Biochemist: How does a binder grip a mostly helical surface where lysine, arginine, glutamate and glutamine surround a few aromatic rings? That is the problem posed by this YokE-like PH domain-containing protein from Bacteroidota. Our binder is a nanobody, numbered sequentially along its chain.

Target: MINDLKKFLNEKQDLRAVEKTLKKINSLLILNEEVKYIVVQKKPAINWSPDCIVLTNKRIIFCRPRNFGLAMDVHGYNWKDVADCHIKEGIMRATFTMRTVRNRSNMMDYLPKNQARKLYQFAQEREGEMREFRRQRELEDKRATAGGGTVVNNAQTPNESS

Starting nanobody: QVQLVESGGGLVRPGGSLRLSCAASGSIFEFYSFGWYRQAPGKQRELVARIFVFDEPSYADSVKGRFTISRDNAKNAVYLQMNSLKPEDTAVYYCNAGTYIGGYSEYWGQGTQVTVSS

Modelled complex:
Amino acid sequence: MINDLKKFLNEKQDLRAVEKTLKKINSLLILNEEVKYIVVQKKPAINWSPDCIVLTNKRIIFCRPRNFGLAMDVHGYNWKDVADCHIKEGIMRATFTMRTVRNRSNMMDYLPKNQARKLYQFAQEREGEMREFRRQRELEDKRATAGGGTVVNNAQTPNESS
Amino acid sequence: QVQLVESGGGLVRPGGSLRLSCAASGSIFEFYSFGWYRQAPGKQRELVARIFVFDEPSYADSVKGRFTISRDNAKNAVYLQMNSLKPEDTAVYYCNAGTYIGGYSEYWGQGTQVTVSS
């Protein structure tokens, strides 16, 4: 798995935290799994081992360093098991919350707003992509173009409560 | 709001190439996913390619290996490189933008004609 720190340079992320997290996560990735983004928690006080959320094509992974960074708690959730997610934006920081289909939840606060927005967008795209894939396989002419069937209304967004 | 303007369409012979461009205006371009759709006469509009946040592409089976979608956040532009064009690719091509930030929103361009003919 290739470590691509360059794509995070313009995100004002803590590069040390990104590198440490990527080293740990790369050893845990499975076949055909790639890291797409890392969200790094930024609290007001100095924190040299910040919590992170790692996004892959297969999972969302919550990473919480412990013992001053000597250990790390890692909780991964397959995108197919994510029931919904929510973002609550404050002035400088945001909170991301997700809930699984088994009604388990995880959350992380103090996320930089731009990073949290990209996280939320990515999560919604994964859920939307999975619903669209299933719908297209079953029926493809449901979206008639006859006058009233305007696609700009996104009539294909079914049950989404994030 | 977001406005999308396509360009780069035209007439090309089979086997040729074209590059479509979609200029996007509005704030927060980096939080949108973008797509190219096409509609041939008498057919329904179909997805050709989509590029998600973090530049992850997705393609319709009919264009895989021939078409490449890309985006340039600095220029607020999305591109569709179309190689090995076939007569079946003749259609009006539309740029689409979507975001879930602040609720789902979707925007469409006016379209650009691509004609592949001898």

Structural biologist: Every structure and binding effect we discuss is computed, and none is measured.

Biochemist: The first mutant has F to N at position 31 and Y to K at position 100. F31, in CDR1, lies against target N114, R117 and K118. Y100, in CDR3, meets target Y120, Q124 and E125, and its backbone hydrogen-bonds to Q121. Keep it or drop it?

Structural biologist: Drop it; predicted binding suffers badly. No reliable pose emerges. Losing two rings probably removes much of the packing surface, though their effects can't be separated.

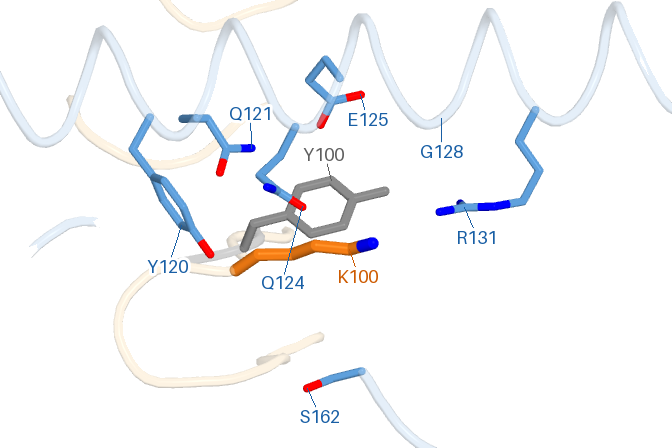
Y to K at position 100 near target Y120, Q121, Q124 and E125, with the old side chain gray, the new orange and target residues blue. These views use one predicted model apiece and draw its polar contacts as dashes; the text follows the consensus of the predictions, so the two can differ.

Biochemist: Take S to R at position 33 with V to R at position 53. S33 grazes target Q121 and E125. V53, in CDR2, rests against Q121, F122 and E125, with a backbone hydrogen bond to E125. Is affinity better?

Structural biologist: No, predicted affinity is far poorer, and the nanobody can't be placed confidently. Arginine could pair with glutamate, but two such long side chains may not fit.

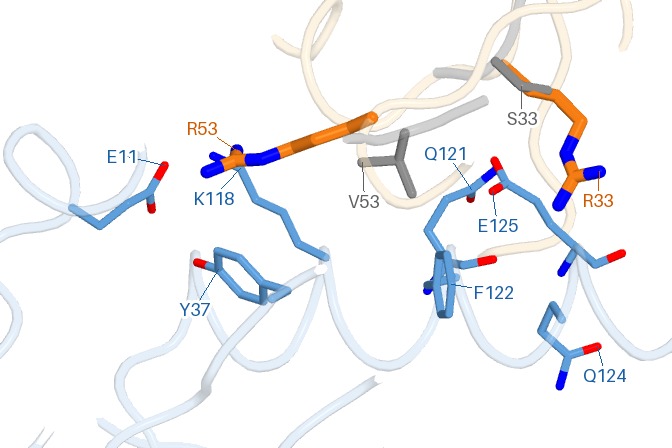
Arginines at 33 and 53, overlaid on the parent pose near target Q121, F122 and E125.

Biochemist: Next is F to L at position 54. F54 contacts target K36, Y37, L55, K118 and F122. Beneficial, detrimental or neutral?

Structural biologist: Beneficial, by prediction, so this becomes the parent sequence. The pose shifts, and L54 retains K36, Y37 and F122. Leucine touches less, but it is still hydrophobic, and its smaller size may let the loop settle better.

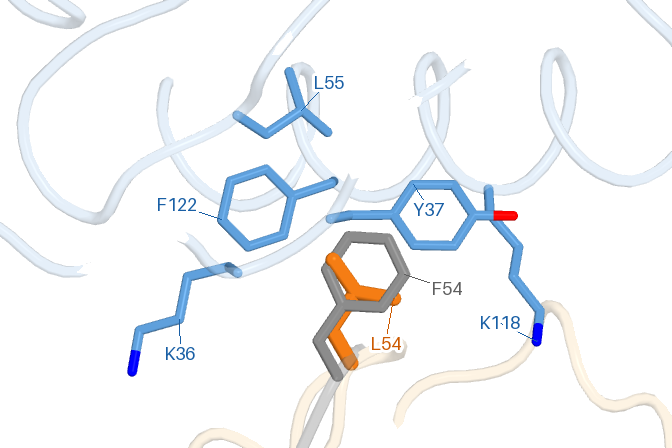
F to L at position 54 among target K36, Y37, L55, K118 and F122.

Biochemist: Would you keep S to I at position 33 with F to W at position 52? S33 lightly touches target Q121 and E125, while F52 leans on E125 and E129.

Structural biologist: Drop it; modelled binding is much worse, without a dependable pose. Both substitutions add bulk beside target E125, so I suspect crowding.

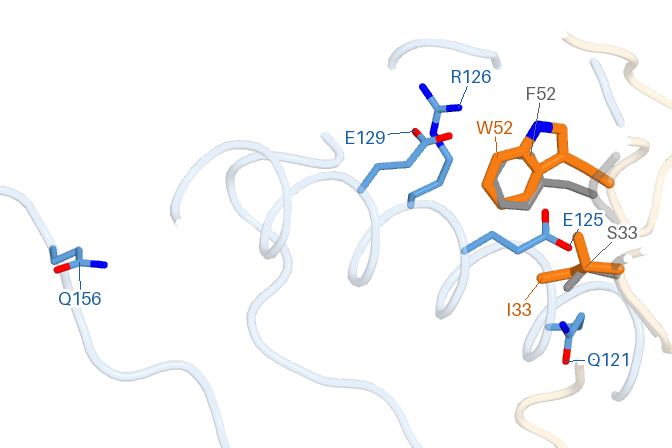
Isoleucine at 33 and tryptophan at 52 near target Q121, E125 and E129.

Biochemist: T99 in CDR3 hydrogen-bonds to target Q121. Does T to N at position 99 improve affinity?

Structural biologist: No, computed affinity is poorer. N99 only brushes Q121, and the hydrogen bond is gone. Asparagine is polar too, but its amide probably can't reproduce the placement of threonine's hydroxyl.

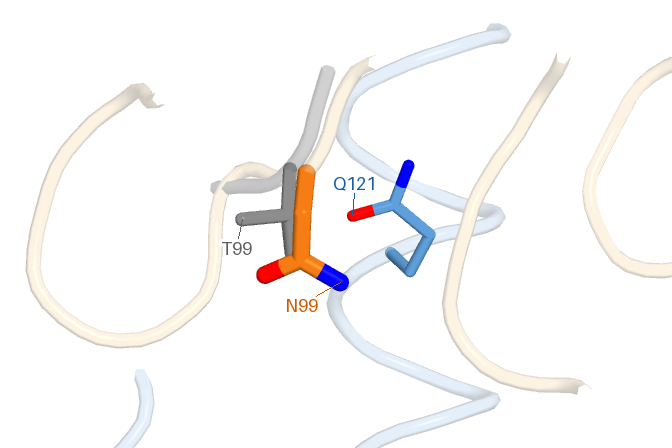
T to N at position 99 beside target Q121.

Biochemist: How would you label Y to L at position 100? In this parent, Y100 lies against target Q124 and bonds to Q121 through its backbone.

Structural biologist: Strongly detrimental in the prediction, with no convincing pose. Leucine has the same backbone groups, so the tyrosine side chain evidently matters, perhaps by covering the helix and positioning that bond.

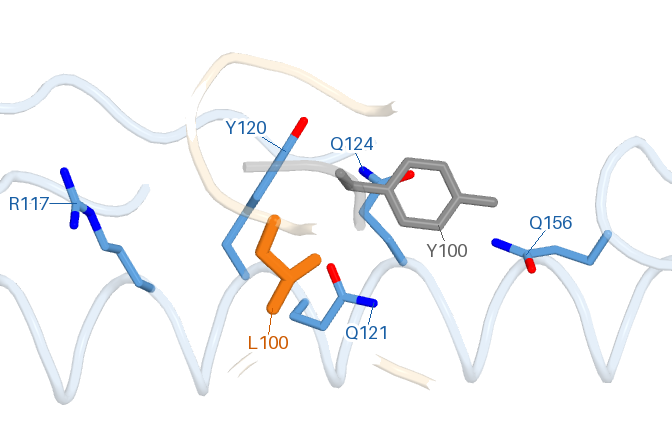
Y to L at position 100, overlaid on the parent pose near target Y120, Q121 and Q124.

Biochemist: R50 in CDR2 has no lasting target contact. Keep or drop R to L at position 50?

Structural biologist: Either way; predicted binding hardly shifts, so the parent retains R50. L50 makes no lasting contact either. Elsewhere, binder S33 gains hydrogen bonds to target Q121 and E125, and binder E56 swaps its salt bridge from K36 to R126. Extra polar contacts need not bring a net gain.

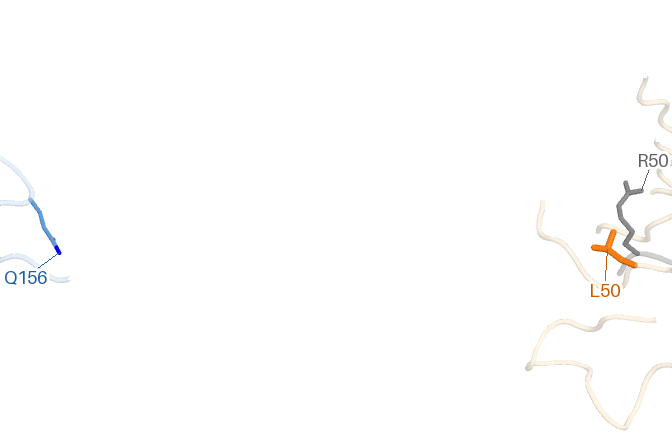
R to L at position 50, with target Q156.

Biochemist: Now Y to H at position 100 with I to P at position 101. Y100 engages target Q121 and Q124, and I101 rests on R117. Better affinity than the parent?

Structural biologist: No, far poorer affinity is expected, and the pose is uncertain. Histidine offers a smaller ring, while proline restricts the backbone beside a hydrogen-bonding residue. Either could be responsible.

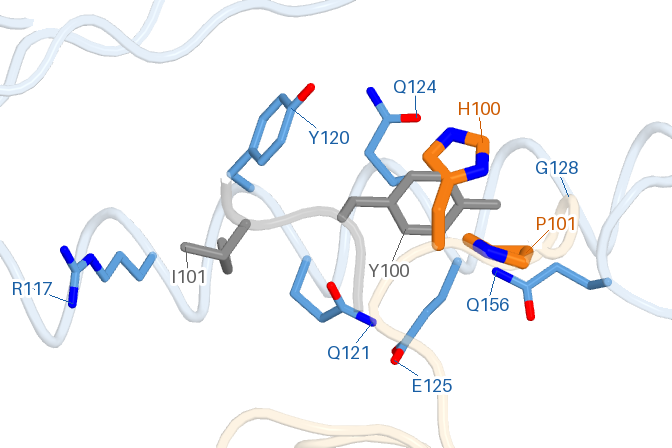
Histidine at 100 and proline at 101, overlaid on the parent pose near target R117, Q121 and Q124.

Biochemist: Choose a label for S to F at position 33, where serine skims target Q121 and E125.

Structural biologist: Detrimental, by a wide predicted margin, with no trustworthy pose. This substitution comes alone and agrees with the arginine and isoleucine mutants: there seems to be little room between position 33 and the helix.

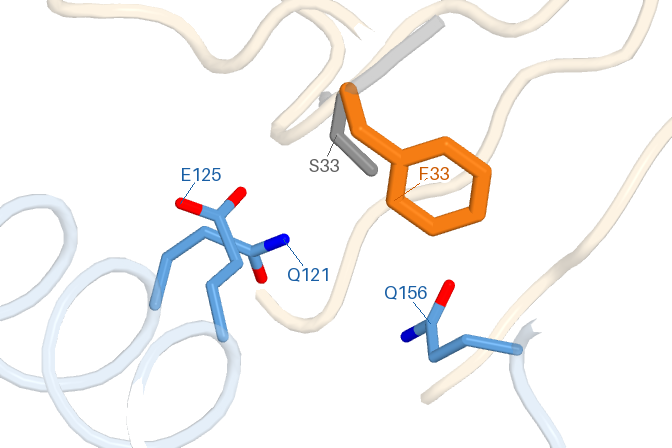
S to F at position 33, overlaid on the parent pose near target Q121 and E125.

Biochemist: And S to A at position 33, replacing the same serine beside target Q121 and E125? Keep or drop?

Structural biologist: Keep it; computed binding improves, and A33 joins L54 in the parent sequence. The pose adjusts, though alanine touches the same two residues just as lightly. The contacts don't explain the gain; perhaps a methyl group is easier to bury than a poorly paired hydroxyl.

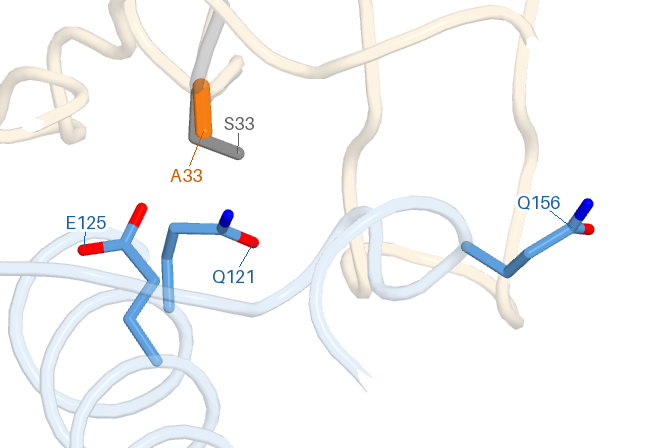
S to A at position 33 near target Q121 and E125.

Biochemist: Consider R to S at position 50 with S to A at position 58. R50 now touches N159 near the target's C terminus, while S58 has no consistent partner. Does affinity rise?

Structural biologist: No, modelled affinity falls sharply, and no pose is convincing. The old contacts hardly account for that. Leucine was tolerated at 50 in an earlier parent, so the charge seems dispensable, but bulk there or the hydroxyl at 58 might support CDR2.

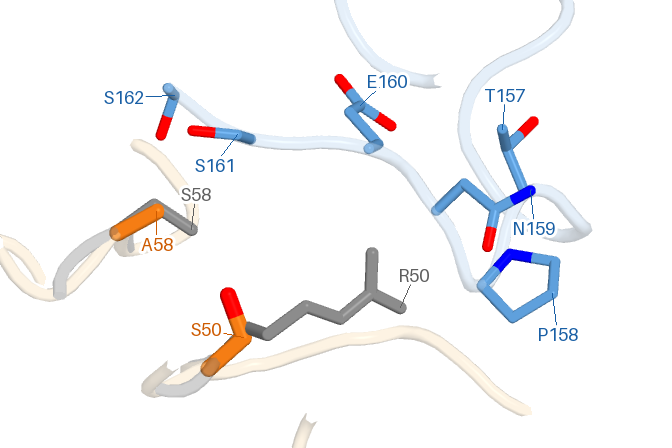
Serine at 50 and alanine at 58, overlaid on the parent pose near target residues T157 to S162.

Biochemist: Try I to D at position 28 with F to G at position 52. I28 in CDR1 has no persistent target contact, and F52 lies against target E125 and E129. Which label?

Structural biologist: Beneficial, as predicted here, and both substitutions enter the parent sequence. The pose moves, D28 has no regular partner, and G52 just reaches E125. Removing a ring beside two glutamates may allow a closer fit, but neither substitution can be credited alone.

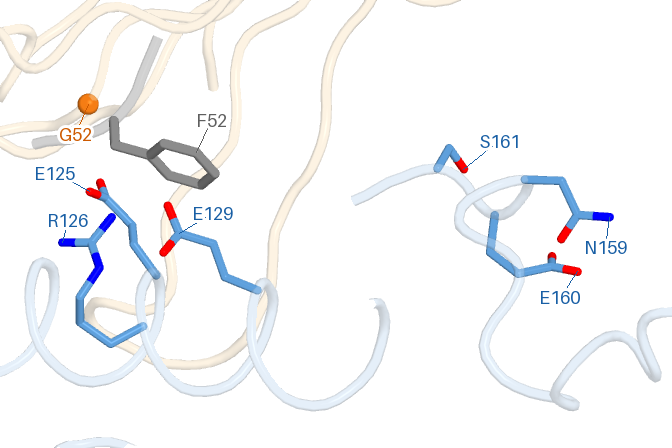
F to G at position 52 near target E125, R126 and E129.

Biochemist: What about F to Y at position 31 with L to P at position 54? F31 covers target N114, R117 and K118, and L54 now meets K36, Y37, K118 and F122. Worth keeping?

Structural biologist: Drop it; expected binding suffers greatly. Y31 preserves the ring's contacts, but P54 holds only Y37 and F122. Binder V53 moves toward target K118, losing F122 and E125, including its backbone hydrogen bond. That suggests proline distorts CDR2, although tyrosine may contribute.

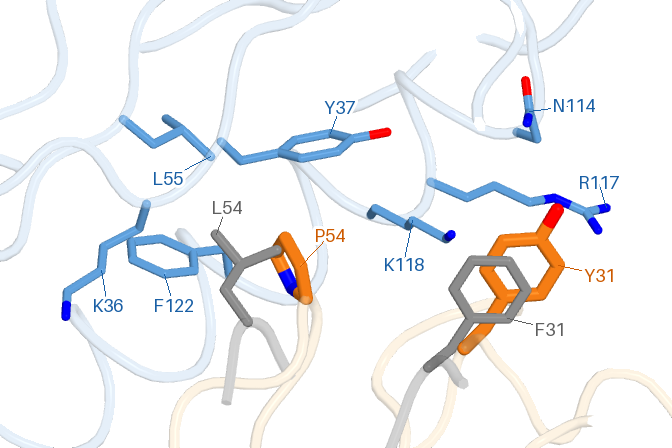
Tyrosine at 31 and proline at 54 near target Y37, R117, K118 and F122.

Biochemist: Next, D to Y at position 28 with F to W at position 31. D28 lacks a steady partner, and F31 sits on target N114, R117 and K118. Is affinity better?

Structural biologist: No, predicted affinity is much poorer. Y28 finds no partner, and W31 touches the same residues. Binder Y100 gains target Y120 and binder I101 gains Q121, but binder E30 no longer lies against K118. The larger ring may displace CDR1, or losing the charge at 28 may matter; the contacts don't settle it.

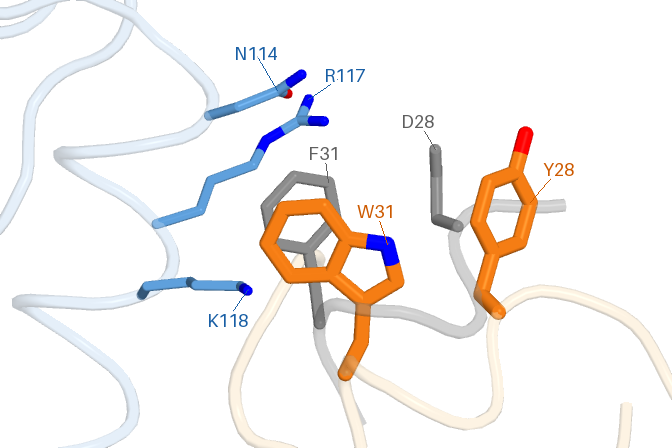
Tyrosine at 28 and tryptophan at 31 near target N114, R117 and K118.

Biochemist: Which label fits S to T at position 58, where serine makes no regular target contact?

Structural biologist: Neutral in the prediction, so S58 stays. T58 just brushes target E129. An added methyl group at the rim probably buries too little to matter.

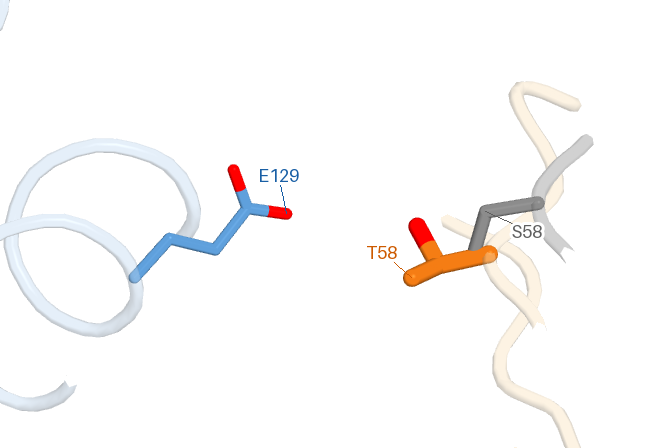
S to T at position 58 near target E129.

Biochemist: Keep or drop F to D at position 31 with I to R at position 101? F31 contacts target N114, R117 and K118, and I101 shares R117.

Structural biologist: Drop it; computed binding is far weaker. The pose shifts, and D31 only grazes K118 and Q121. R101 still touches R117, but puts two positive charges together. Binder E30 loses its packing against K118, and T99 its hydrogen bond to Q121. Lost hydrophobic cover and repulsion probably both contribute.

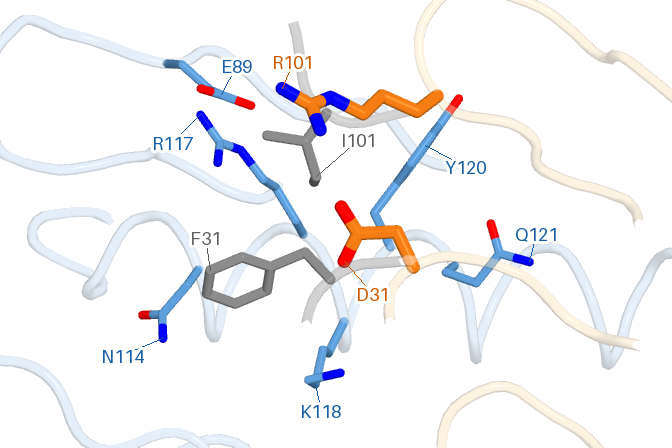
Aspartate at 31 and arginine at 101 near target N114, R117, K118 and Q121.

Biochemist: In the current parent, T99 hydrogen-bonds to target Q121. Does T to N at position 99 give better affinity here?

Structural biologist: No, modelled affinity is again poorer, with N99 making only glancing contact with Q121. The same loss in two backgrounds suggests that threonine's hydrogen bond matters.

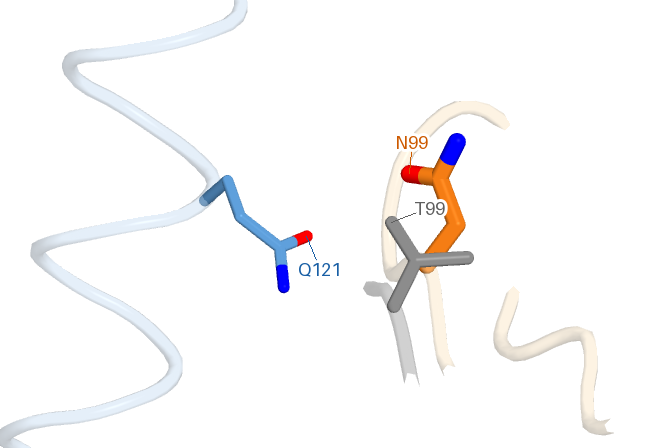
T to N at position 99 next to target Q121.

Biochemist: Which design is best overall?

Structural biologist: The one with D28, A33, G52 and L54. It is predicted to bind far better than the starting nanobody, with a confidently modelled interface.

Its sequence: QVQLVESGGGLVRPGGSLRLSCAASGSDFEFYAFGWYRQAPGKQRELVARIGVLDEPSYADSVKGRFTISRDNAKNAVYLQMNSLKPEDTAVYYCNAGTYIGGYSEYWGQGTQVTVSS

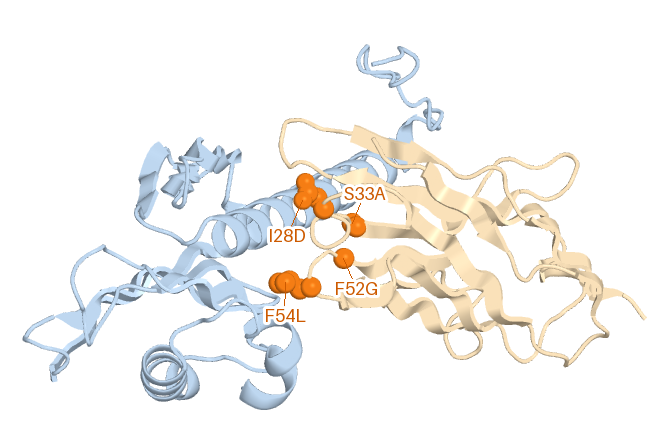
The whole final complex, with the target pale blue, the binder pale orange and side chains that differ from the start as orange spheres.

Biochemist: So what does this target want from a binder?

Structural biologist: The predictions favor hydrophobic side chains laid along its long polar ones, anchored by hydrogen bonds. Binder F31 covers target N114, R117 and K118, with I101 also on R117 and E30 forming a salt bridge to K118. Binder V53 and L54 meet target F122, and at 54 leucine does better than phenylalanine. Threonine at 99 and the backbone of Y100 bond to target Q121, and the backbone of V53 bonds to E125.

They also favor retaining tyrosine at 100 and keeping position 33 small, preferably alanine. Glycine at 52 and aspartate at 28 are supported only as a pair. Avoid bulk at 33, asparagine at 99 and leucine at 100. Be wary of replacing F31, putting proline in the contact loops or placing positive charge beside target R117, although that evidence comes from paired substitutions.